Design review: a nanobody against the ketosteroid isomerase-like protein from Enterovirga

A lone glutamate on the target's first helix, set among alanines and a leucine, was the most distinctive feature of this site: an acid that wanted hydrogen bonds, surrounded by surface that wanted grease. The target was the ketosteroid isomerase-like protein from Enterovirga, and the binder was a nanobody. Structures and outcomes alike were computed, not measured: each verdict on binding reflects how well a structure prediction model rated the interface.

Target: MVTKSEVEALLRAAYAARQRGDLDEVMGFFGEGAHFSVSGSAAASPVPTVASGSAAICEVLRRLVSAFEFKEATIVSLVVDGAEAAVHWHVHVRSLATGEEAETDILDMLRIEDGRIVSLRQFADTALINRLLGR

Starting binder: QVQLQESGGGLVQAGGSLRLSCAASGIISSDYLQAWYRQTPGKQRERIAIIFSSGNPFYVDSVKGRFTISRDDAKNTMYLQMNSLIPEDTAVYYCNLDVFKGGSTEEFWGRGTQVTVSS

The predicted pose of the binder on its target:
Amino acid sequence: MVTKSEVEALLRAAYAARQRGDLDEVMGFFGEGAHFSVSGSAAASPVPTVASGSAAICEVLRRLVSAFEFKEATIVSLVVDGAEAAVHWHVHVRSLATGEEAETDILDMLRIEDGRIVSLRQFADTALINRLLGR
Amino acid sequence: QVQLQESGGGLVQAGGSLRLSCAASGIISSDYLQAWYRQTPGKQRERIAIIFSSGNPFYVDSVKGRFTISRDDAKNTMYLQMNSLIPEDTAVYYCNLDVFKGGSTEEFWGRGTQVTVSS
């Protein structure tokens, strides 16, 4: 049985890899058939709002890493209840297209199975993200 | 200044066994995560096993039942016992340690050890 502290350790490692933009490491934290989504209208999103499976998730993450650098990222709060987790993180982000920077908060809702992320729903400030991209 | 050193790699015939070791020099805090990764040329580095500070392990499907990760705290050494080896297990194997301090993570890697499984 995976404990709360084990889920916390797993997620801290995953988020450190994401901050570095290390796609190989990040993809190692996802289960093969995992589901990734970004909350909001598909019309307003710079990436697909839903990705299922490793190839689709990798492509979404590649676009995000190519578009944004996380200069700093801090987990503000991490809540674990069984196989479910919520990660509130604060990021200092730079748009690689425009050079604009901002600080913002992101909330991720996750489900963990067999030591891997099988579901991640991300809530972010879509209006800010589009401004950073010059849109 | 944590440094990681892998050993135990080599050439083995299919069906054989190897035991990899990862010795850590320096102090490891109580809040950490250790793992084994492997990589073949031209492919993504794959995390194949994790061991939590609790001693609880997890494995990817391709090695589950054949590989066992373990830790000897007195020797500050992590192990990977690899049984029933197949040619697809041929790779450079890396040990990894993530140490958590407050809101930051320090990541340490060994230099890697080659495992070659002949058919």
């Amino acid at each position: 049985m995976v404990t709360k502290s084990e889920v916390e350790a797993l997620l801290r490692a995953a988020y450190a890899a994401r901050q570095r933009g290390d796609l190989d490491e990040v993809m190692g934290f996802f289960g093969e058939g995992a589901h990734f989504s970004v909350s909001g209208s598909a019309a307003a999103s710079p990436v697909p709002t839903v990705a299922s499976g490793s190839a689709a998730i990798c492509e979404v993450l590649r676009r995000l890493v190519s578009a944004f650098e996380f200069k700093e990222a801090t987990i503000v709060s991490l809540v674990v209840d069984g196989a479910e987790a919520a990660v509130h993180w604060h990021v200092h982000v730079r748009s690689l297209a425009t050079g604009e920077e901002a600080e913002t908060d992101i909330l991720d809702m996750l489900r963990i199975e067999d030591g891997r992320i099988v579901s991640l729903r991300q809530f972010a400030d879509t209006a800010l993200i589009n401004r950073l991209l010059g849109r | 200044q944590v440094q990681l050193q892998e050993s135990g790699g080599g050439l083995v015939q299919a069906g054989g066994s190897l035991r990899l070791s990862c010795a850590a020099s320096g102090i490891i805090s109580s809040d950490y995560l250790q793992a084994w990764y492997r990589q073949t040329p031209g492919k993504q580095r794959e995390r194949i096993a994790i061991i939590f500070s609790s001693g609880n392990p997890f494995y990817v499907d391709s090695v589950k039942g054949r590989f066992t990760i373990s830790r000897d705290d007195a020797k500050n050494t992590m192990y990977l016992q690899m049984n029933s080896l197949i040619p697809e297990d041929t790779a450079v194997y890396y040990c990894n340690l993530d140490v958590f301090k407050g809101g930051s993570t320090e990541e340490f890697w060994g230099r890697g050890t080659q495992v070659t499984v002949s058919s």

Residues were numbered sequentially along each chain, not by an antibody scheme. That glutamate was target Glu6. In the starting model, binder Ser54 and Asn56 hydrogen-bonded to it, while Phe52 lay against it and Ala9. Phe58 covered target Val2, Asp114 and Gly115. In the third loop, Phe100 sat on target Ala9, Arg12 and Ala13, Thr105 on Ala16, and Glu107 formed a salt bridge with Arg20 despite lying near Glu25, a like charge. Each trial below changed the best design so far, called the parent.

Trial 1 combined the mutations Phe52Arg and Glu107Asn. Phe52 had rested on target Glu6 and Ala9; Glu107 had paired with Arg20. The double variant of the binder was predicted to lose a great deal of affinity, so the parent stayed. The model gave no trustworthy placement for either new side chain. A likely factor is that arginine put a charge where the parent had an aromatic ring against Ala9.

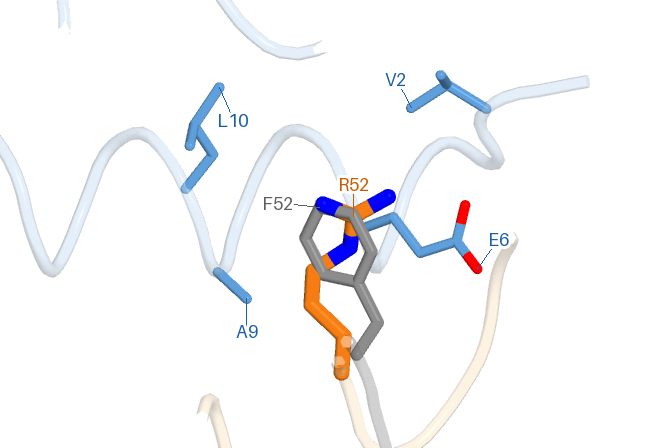
Close-up of Phe52Arg laid onto the parent's pose, with the old side chain gray, the new one orange, and target residues Val2, Glu6, Ala9 and Leu10 blue. Dashes in these pictures mark polar contacts in a single prediction; the text goes by what most predictions agree on, which may be fewer bonds.

Trial 2 carried Ser54Asp, Asn56His and Phe100Trp. Ser54 and Asn56 had both hydrogen-bonded to target Glu6, Asn56 also to the backbone of Met1, and Phe100 had covered Ala9, Arg12 and Ala13. It was these three mutations together that were evaluated, and the resulting binder was predicted to be far looser than the parent, which was kept. The new contacts could not be read reliably. Aspartate at 54 probably hurt by setting a second negative charge near Glu6.

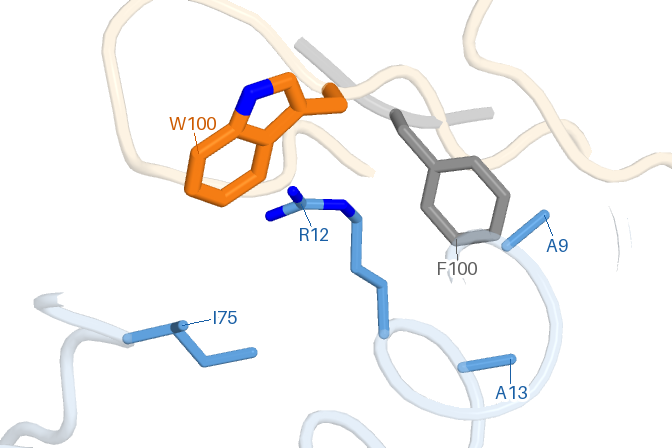
Close-up of Phe100Trp with target residues Ala9, Arg12, Ala13 and Ile75.

Trial 3 joined Leu33Val, Phe52Tyr and Phe58Leu. Leu33 had made only marginal contact with target Ala9, Leu10 and Ala13; Phe52 had lain on Glu6 and Ala9, and Phe58 on Val2, Asp114 and Gly115. For this trio, the model expected binding to fall sharply, and the parent stood. No dependable interface emerged. One plausible contributor is the loss of the aromatic ring at 58, though the trio was not separated.

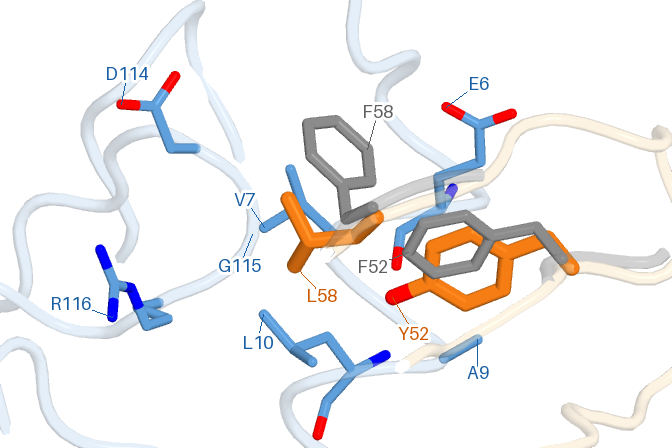
Close-up of Phe52Tyr and Phe58Leu laid onto the parent's pose, with target residues Glu6, Val7, Ala9, Leu10, Asp114, Gly115 and Arg116.

Trial 4 tested Phe52Met, Phe58Leu and Glu107Asp. The two phenylalanines had held the same contacts as before, and Glu107 its salt bridge with target Arg20. In the model, these mutations rendered the binder much less sticky toward the target, and the parent was retained. The new side chains had no reliable placement. Both phenylalanines had given way to non-aromatic residues, which may have weakened the packing on this side.

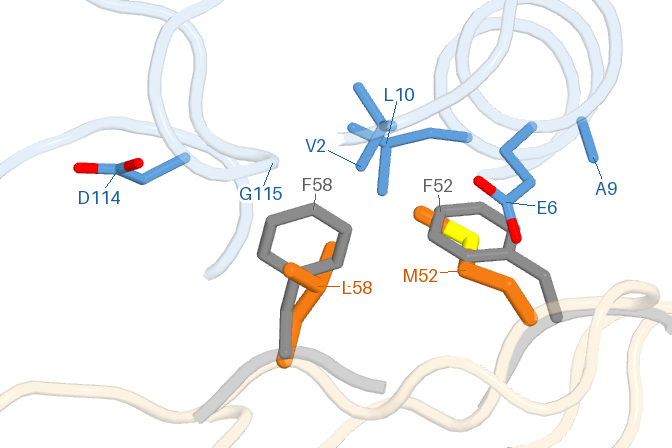
Close-up of Phe58Leu and Phe52Met with target residues Val2, Glu6, Ala9, Leu10, Asp114 and Gly115.

Trial 5 paired Phe52Tyr with Phe100Leu. Phe52 had touched target Glu6 and Ala9, and Phe100 had touched Ala9, Arg12 and Ala13. The variant's predicted binding fell far short of the parent's, which remained in place. Neither replacement could be placed with confidence. The added hydroxyl at 52 may have sat poorly beside Ala9, but the pair leaves this unproven.

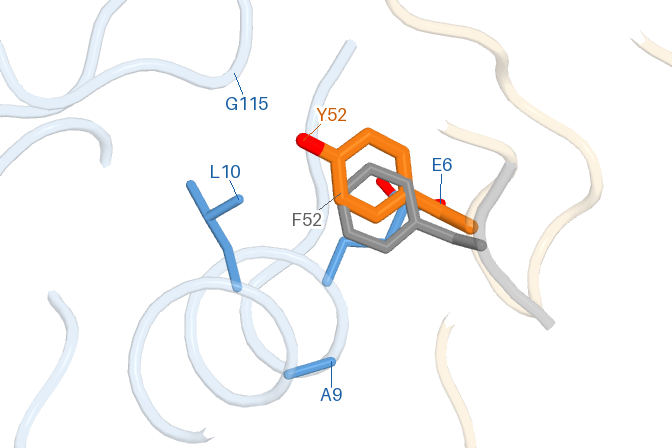
Close-up of Phe52Tyr laid onto the parent's pose, with target residues Glu6, Ala9, Leu10 and Gly115.

Trial 6 paired Phe52Tyr with Asp98Leu. Phe52 had its usual contacts with target Glu6 and Ala9, while Asp98 had only grazed Ala13. For this variant, the predicted affinity change was a large loss; the parent was unchanged. The model left the new contacts unresolved, and the old ones do not show which mutation mattered more.

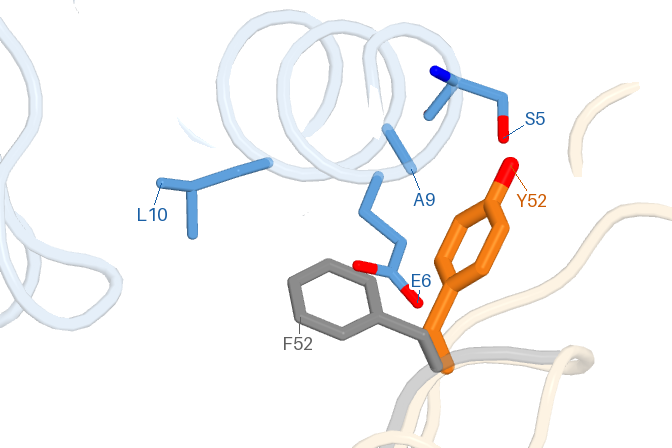
Close-up of Phe52Tyr laid onto the parent's pose, with target residues Ser5, Glu6, Ala9 and Leu10.

Trial 7 joined Phe100Ile and Gly103Asp. Phe100 had covered target Ala9, Arg12 and Ala13; Gly103 had no lasting contact. The double variant was predicted to gain a great deal of affinity and became the new parent. Ile100 kept Ala9 and Arg12 but gave up Ala13, and Asp103 formed a salt bridge with Arg12. Elsewhere Leu33 settled on Ala9, Tyr37 on Gly28 and Arg45 on Asp24, while Arg47 let go of Phe29. The new pairing of opposite charges probably helped, though the two mutations were never split.

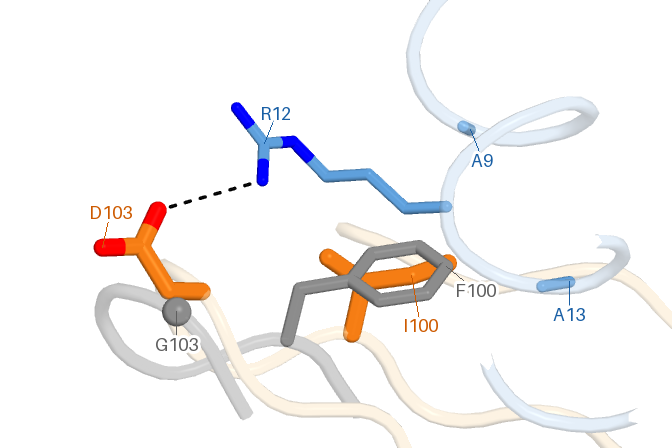
Close-up of Phe100Ile and Gly103Asp with target residues Ala9, Arg12 and Ala13.

Trial 8 combined Phe52Tyr with Asp98Arg. In the new parent, Phe52 reached target Val2, Glu6 and Leu10, and Asp98 lay on Ala13, uncomfortably near the like charge of Glu25. It was this pair that was evaluated, and the resulting binder was predicted to be far looser than the parent, which was kept. No new contacts could be trusted. Arginine should have suited Glu25 by charge, so the contacts do not explain the loss.

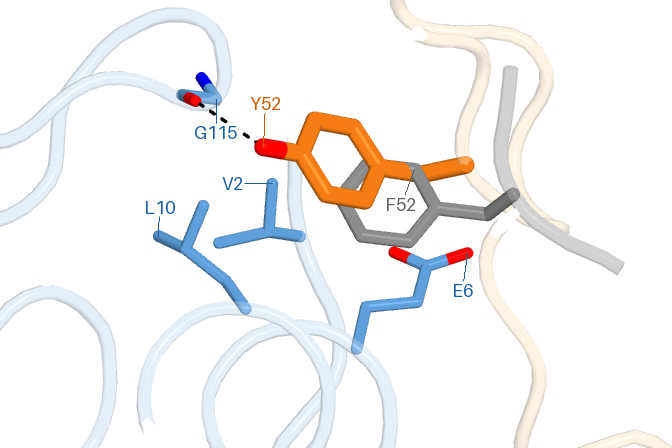
Close-up of Phe52Tyr with target residues Val2, Glu6, Leu10 and Gly115.

Trial 9 carried Phe52Tyr, Asp98Lys and Glu107Tyr. The first two positions had the contacts just described; Glu107 had lain on target Arg20 and Glu25, bridged to Arg20 and crowded by the acids Asp22 and Glu25. For this trio, the model expected binding to fall steeply, and the parent stayed. With the new interface unresolved, no single culprit stood out.

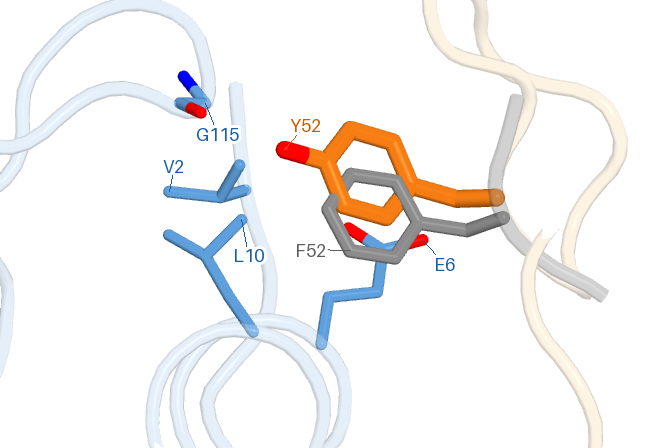
Close-up of Phe52Tyr laid onto the parent's pose, with target residues Val2, Glu6, Leu10 and Gly115.

Trial 10 joined Phe58Gly, Ile100Lys and Glu107Asp. Phe58 had covered target Met1, Val2, Asp114 and Gly115, Ile100 had lain on Ala9 and Arg12, and Glu107 had bridged to Arg20. In the model, the mutations rendered the binder plainly less sticky toward the target, and the parent was retained. Gly58 and Lys100 lost their contacts, whereas Asp107 kept all of Glu107's. Thr105 also left Ala16, though Asp103 gained a backbone hydrogen bond to Arg12. Lysine near Arg12 set like charges together, a probable part of the cost.

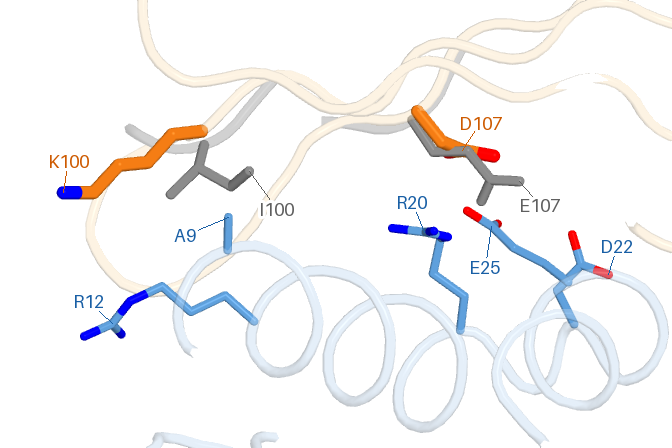
Close-up of Glu107Asp and Ile100Lys with target residues Ala9, Arg12, Arg20, Asp22 and Glu25.

Trial 11 paired Phe52His with Ser54Leu. Phe52 had touched target Val2, Glu6 and Leu10, and Ser54 had hydrogen-bonded to Glu6. The variant's predicted binding trailed the parent's by a wide margin, so the parent stood. The new arrangement was too uncertain to read. Histidine is more polar than phenylalanine, which may have suited Val2 and Leu10 poorly.

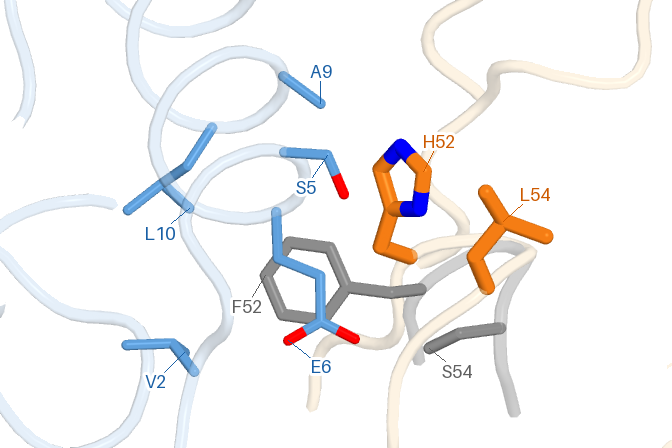
Close-up of Phe52His and Ser54Leu laid onto the parent's pose, with target residues Val2, Ser5, Glu6, Ala9 and Leu10.

Trial 12 brought together Tyr32Trp, Gly102Pro and Thr105Val. Tyr32 had no lasting contact, Gly102 had brushed target Arg12, and Thr105 had lain on Ala13 and Ala16. For this variant, the predicted affinity change was a plain gain, and it became the parent. Trp32 still touched nothing steadily, Pro102 made a backbone hydrogen bond to Arg12, and Val105 added Arg12 to its two alanines, though Ile100 left Ala9. Valine, greasier than threonine, probably suited the alanines better.

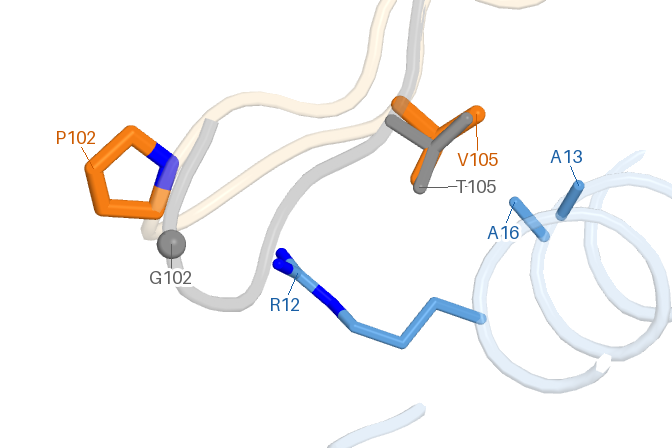
Close-up of Thr105Val and Gly102Pro with target residues Arg12, Ala13 and Ala16.

Trial 13 combined Phe52Leu, Ile100Ala and Lys101Ser. Phe52 had touched target Val2, Glu6 and Leu10, Ile100 had lain on Arg12 and Ala13, and Lys101 had made a backbone hydrogen bond to Arg12. The triple variant was predicted to lose a great deal of affinity, and the parent was kept. No contacts could be assigned. Alanine at 100 offered less surface to Arg12 and Ala13, one likely weakness.

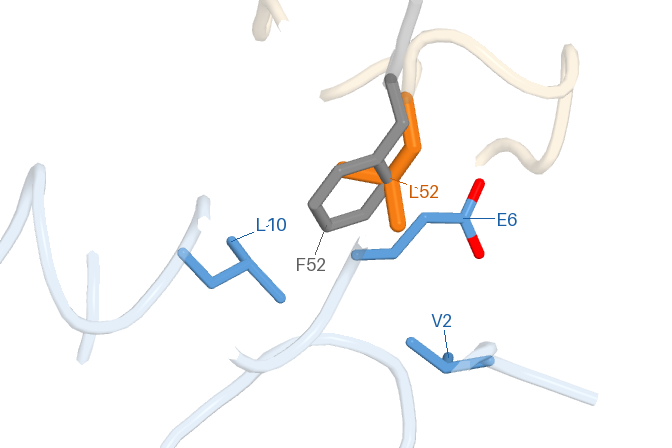
Close-up of Phe52Leu with target residues Val2, Glu6 and Leu10.

Trial 14 paired Phe52Ile with Ser54Asp. Phe52 had the same three contacts, and Ser54 its hydrogen bond to target Glu6. It was this pair that was evaluated, and the resulting binder was predicted to be far looser than the parent, which stayed. Ile52 kept Glu6 and Leu10, but Asp54 touched nothing steadily. Asn56 swapped its side-chain bond to Glu6 for a backbone one, and Phe58 shifted from Met1 toward Glu6. Repulsion between Asp54 and Glu6 is the likeliest reason.

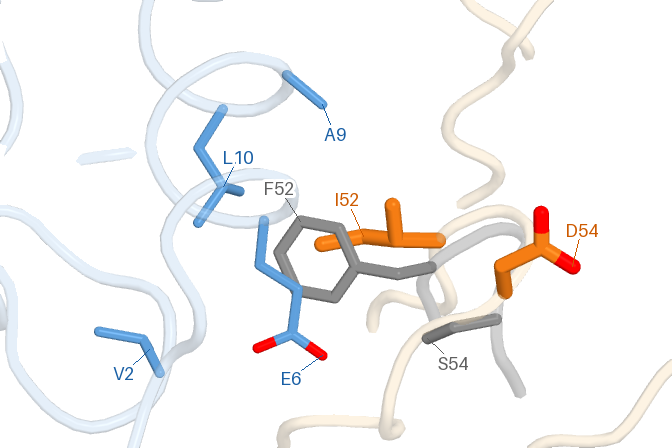
Close-up of Phe52Ile and Ser54Asp with target residues Val2, Glu6, Ala9 and Leu10.

Trial 15 joined Asp31Glu, Ile50Ser and Phe52Leu. Asp31 had skimmed target Ala9 and Ile50 had skimmed Leu10, while Phe52 had touched Val2, Glu6 and Leu10. For this trio, the model expected binding to hold, and the parent was not replaced. Glu31 settled on Ala9, Ser50 touched nothing steadily, and Leu52 gave up only Val2. Leu33 moved from Ala9 to Leu10 and Phe29; Arg47 gained Phe29 but lost its hydrogen bond to the backbone of Gly115. Leucine stayed greasy, which may be why it was tolerated.

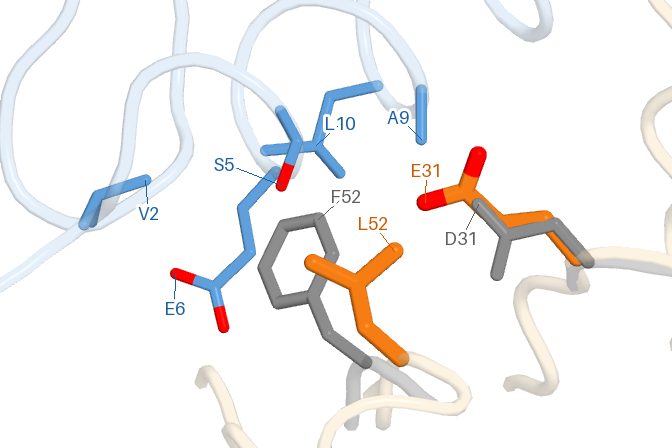
Close-up of Phe52Leu and Asp31Glu with target residues Val2, Ser5, Glu6, Ala9 and Leu10.

Trial 16 paired Asp98Asn with Glu107Ser. Asp98 had lain on target Ala13 near Glu25; Glu107 had bridged to Arg20 but sat close to Asp22 and Glu25. In the model, the pair rendered the binder plainly stickier toward the target, and it became the parent. Asn98 kept Ala13 and hydrogen-bonded to Glu25, as did Ser107, and Ile100 regained Ala9. The salt bridge to Arg20 was gone, but relief from like charges probably outweighed it.

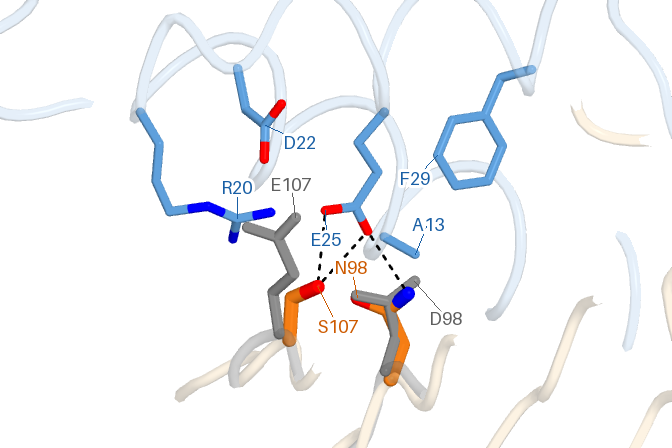
Close-up of Glu107Ser and Asp98Asn with target residues Ala13, Arg20, Asp22, Glu25 and Phe29.

Trial 17 combined Phe52Leu, Asn56Gly and Ser104Lys. Phe52 had lain on target Glu6 and Leu10, Asn56 had packed against and hydrogen-bonded to Glu6, and Ser104 had scarcely met Arg12. The variant's predicted binding paralleled the parent's, which was kept. Leu52 held only Leu10, Gly56 reached Glu6 through its backbone, and Lys104 changed little. Ser54 lost its bond to Glu6 and Ile100 left Ala9, but Leu33 gained Leu10 and Ala13, and Phe58 gained Glu6. These gains may have offset the losses.

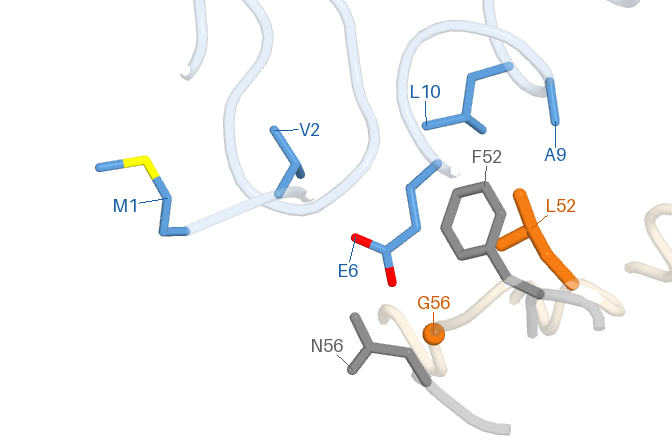
Close-up of Phe52Leu and Asn56Gly with target residues Met1, Val2, Glu6, Ala9 and Leu10.

Trial 18 joined Phe52Leu, Asn98Arg and Val105Pro. Phe52 had touched target Glu6 and Leu10, Asn98 had lain on Ala13 and hydrogen-bonded to Glu25, and Val105 had covered Arg12, Ala13 and Ala16. For this variant, the predicted affinity change was a large loss, and the parent stood. The new contacts were unresolved. Leu52 had been tolerated in two earlier mixtures, so suspicion falls on the other two mutations, without separating them.

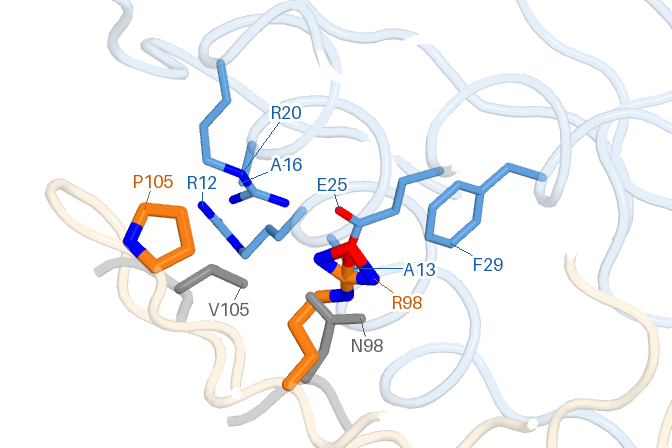
Close-up of Asn98Arg and Val105Pro with target residues Arg12, Ala13, Ala16, Arg20, Glu25 and Phe29.

The overall best was therefore the design from trial 16, predicted to bind far better than the start. It carried Tyr32Trp, Asp98Asn, Phe100Ile, Gly102Pro, Gly103Asp, Thr105Val and Glu107Ser.

Final binder: QVQLQESGGGLVQAGGSLRLSCAASGIISSDWLQAWYRQTPGKQRERIAIIFSSGNPFYVDSVKGRFTISRDDAKNTMYLQMNSLIPEDTAVYYCNLNVIKPDSVESFWGRGTQVTVSS

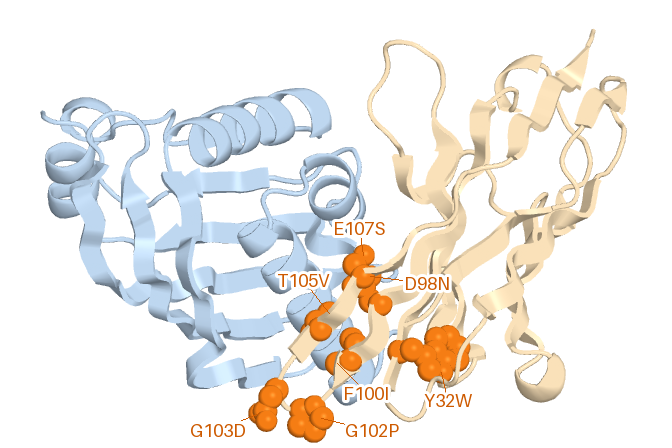
The whole final complex, with the target pale blue, the binder pale orange, and the side chains that differ from the start shown as orange spheres.

What did this target want from a binder? Around target Glu6, the predictions favored small polar residues, Ser54 and Asn56. Aspartate at 54 failed in both trials that used it, while glycine at 56 was tolerated once. Position 52 favored a greasy side chain: phenylalanine was never bettered, leucine held level twice, and tyrosine appeared only in losing combinations. Phe58 was best left alone, since every mixture that replaced it lost. Near Arg12, the predictions favored isoleucine at 100 and an acid at 103, with lysine at 100 best avoided. Val105 suited the alanines at 13 and 16. Facing Glu25, uncharged polar residues at 98 and 107 fared best together, and arginine, lysine or leucine at 98 appeared only in losses. Most of these mutations were tested in company, so each lesson is a strong lead rather than a settled rule, and whether any of these designs truly binds remains unknown.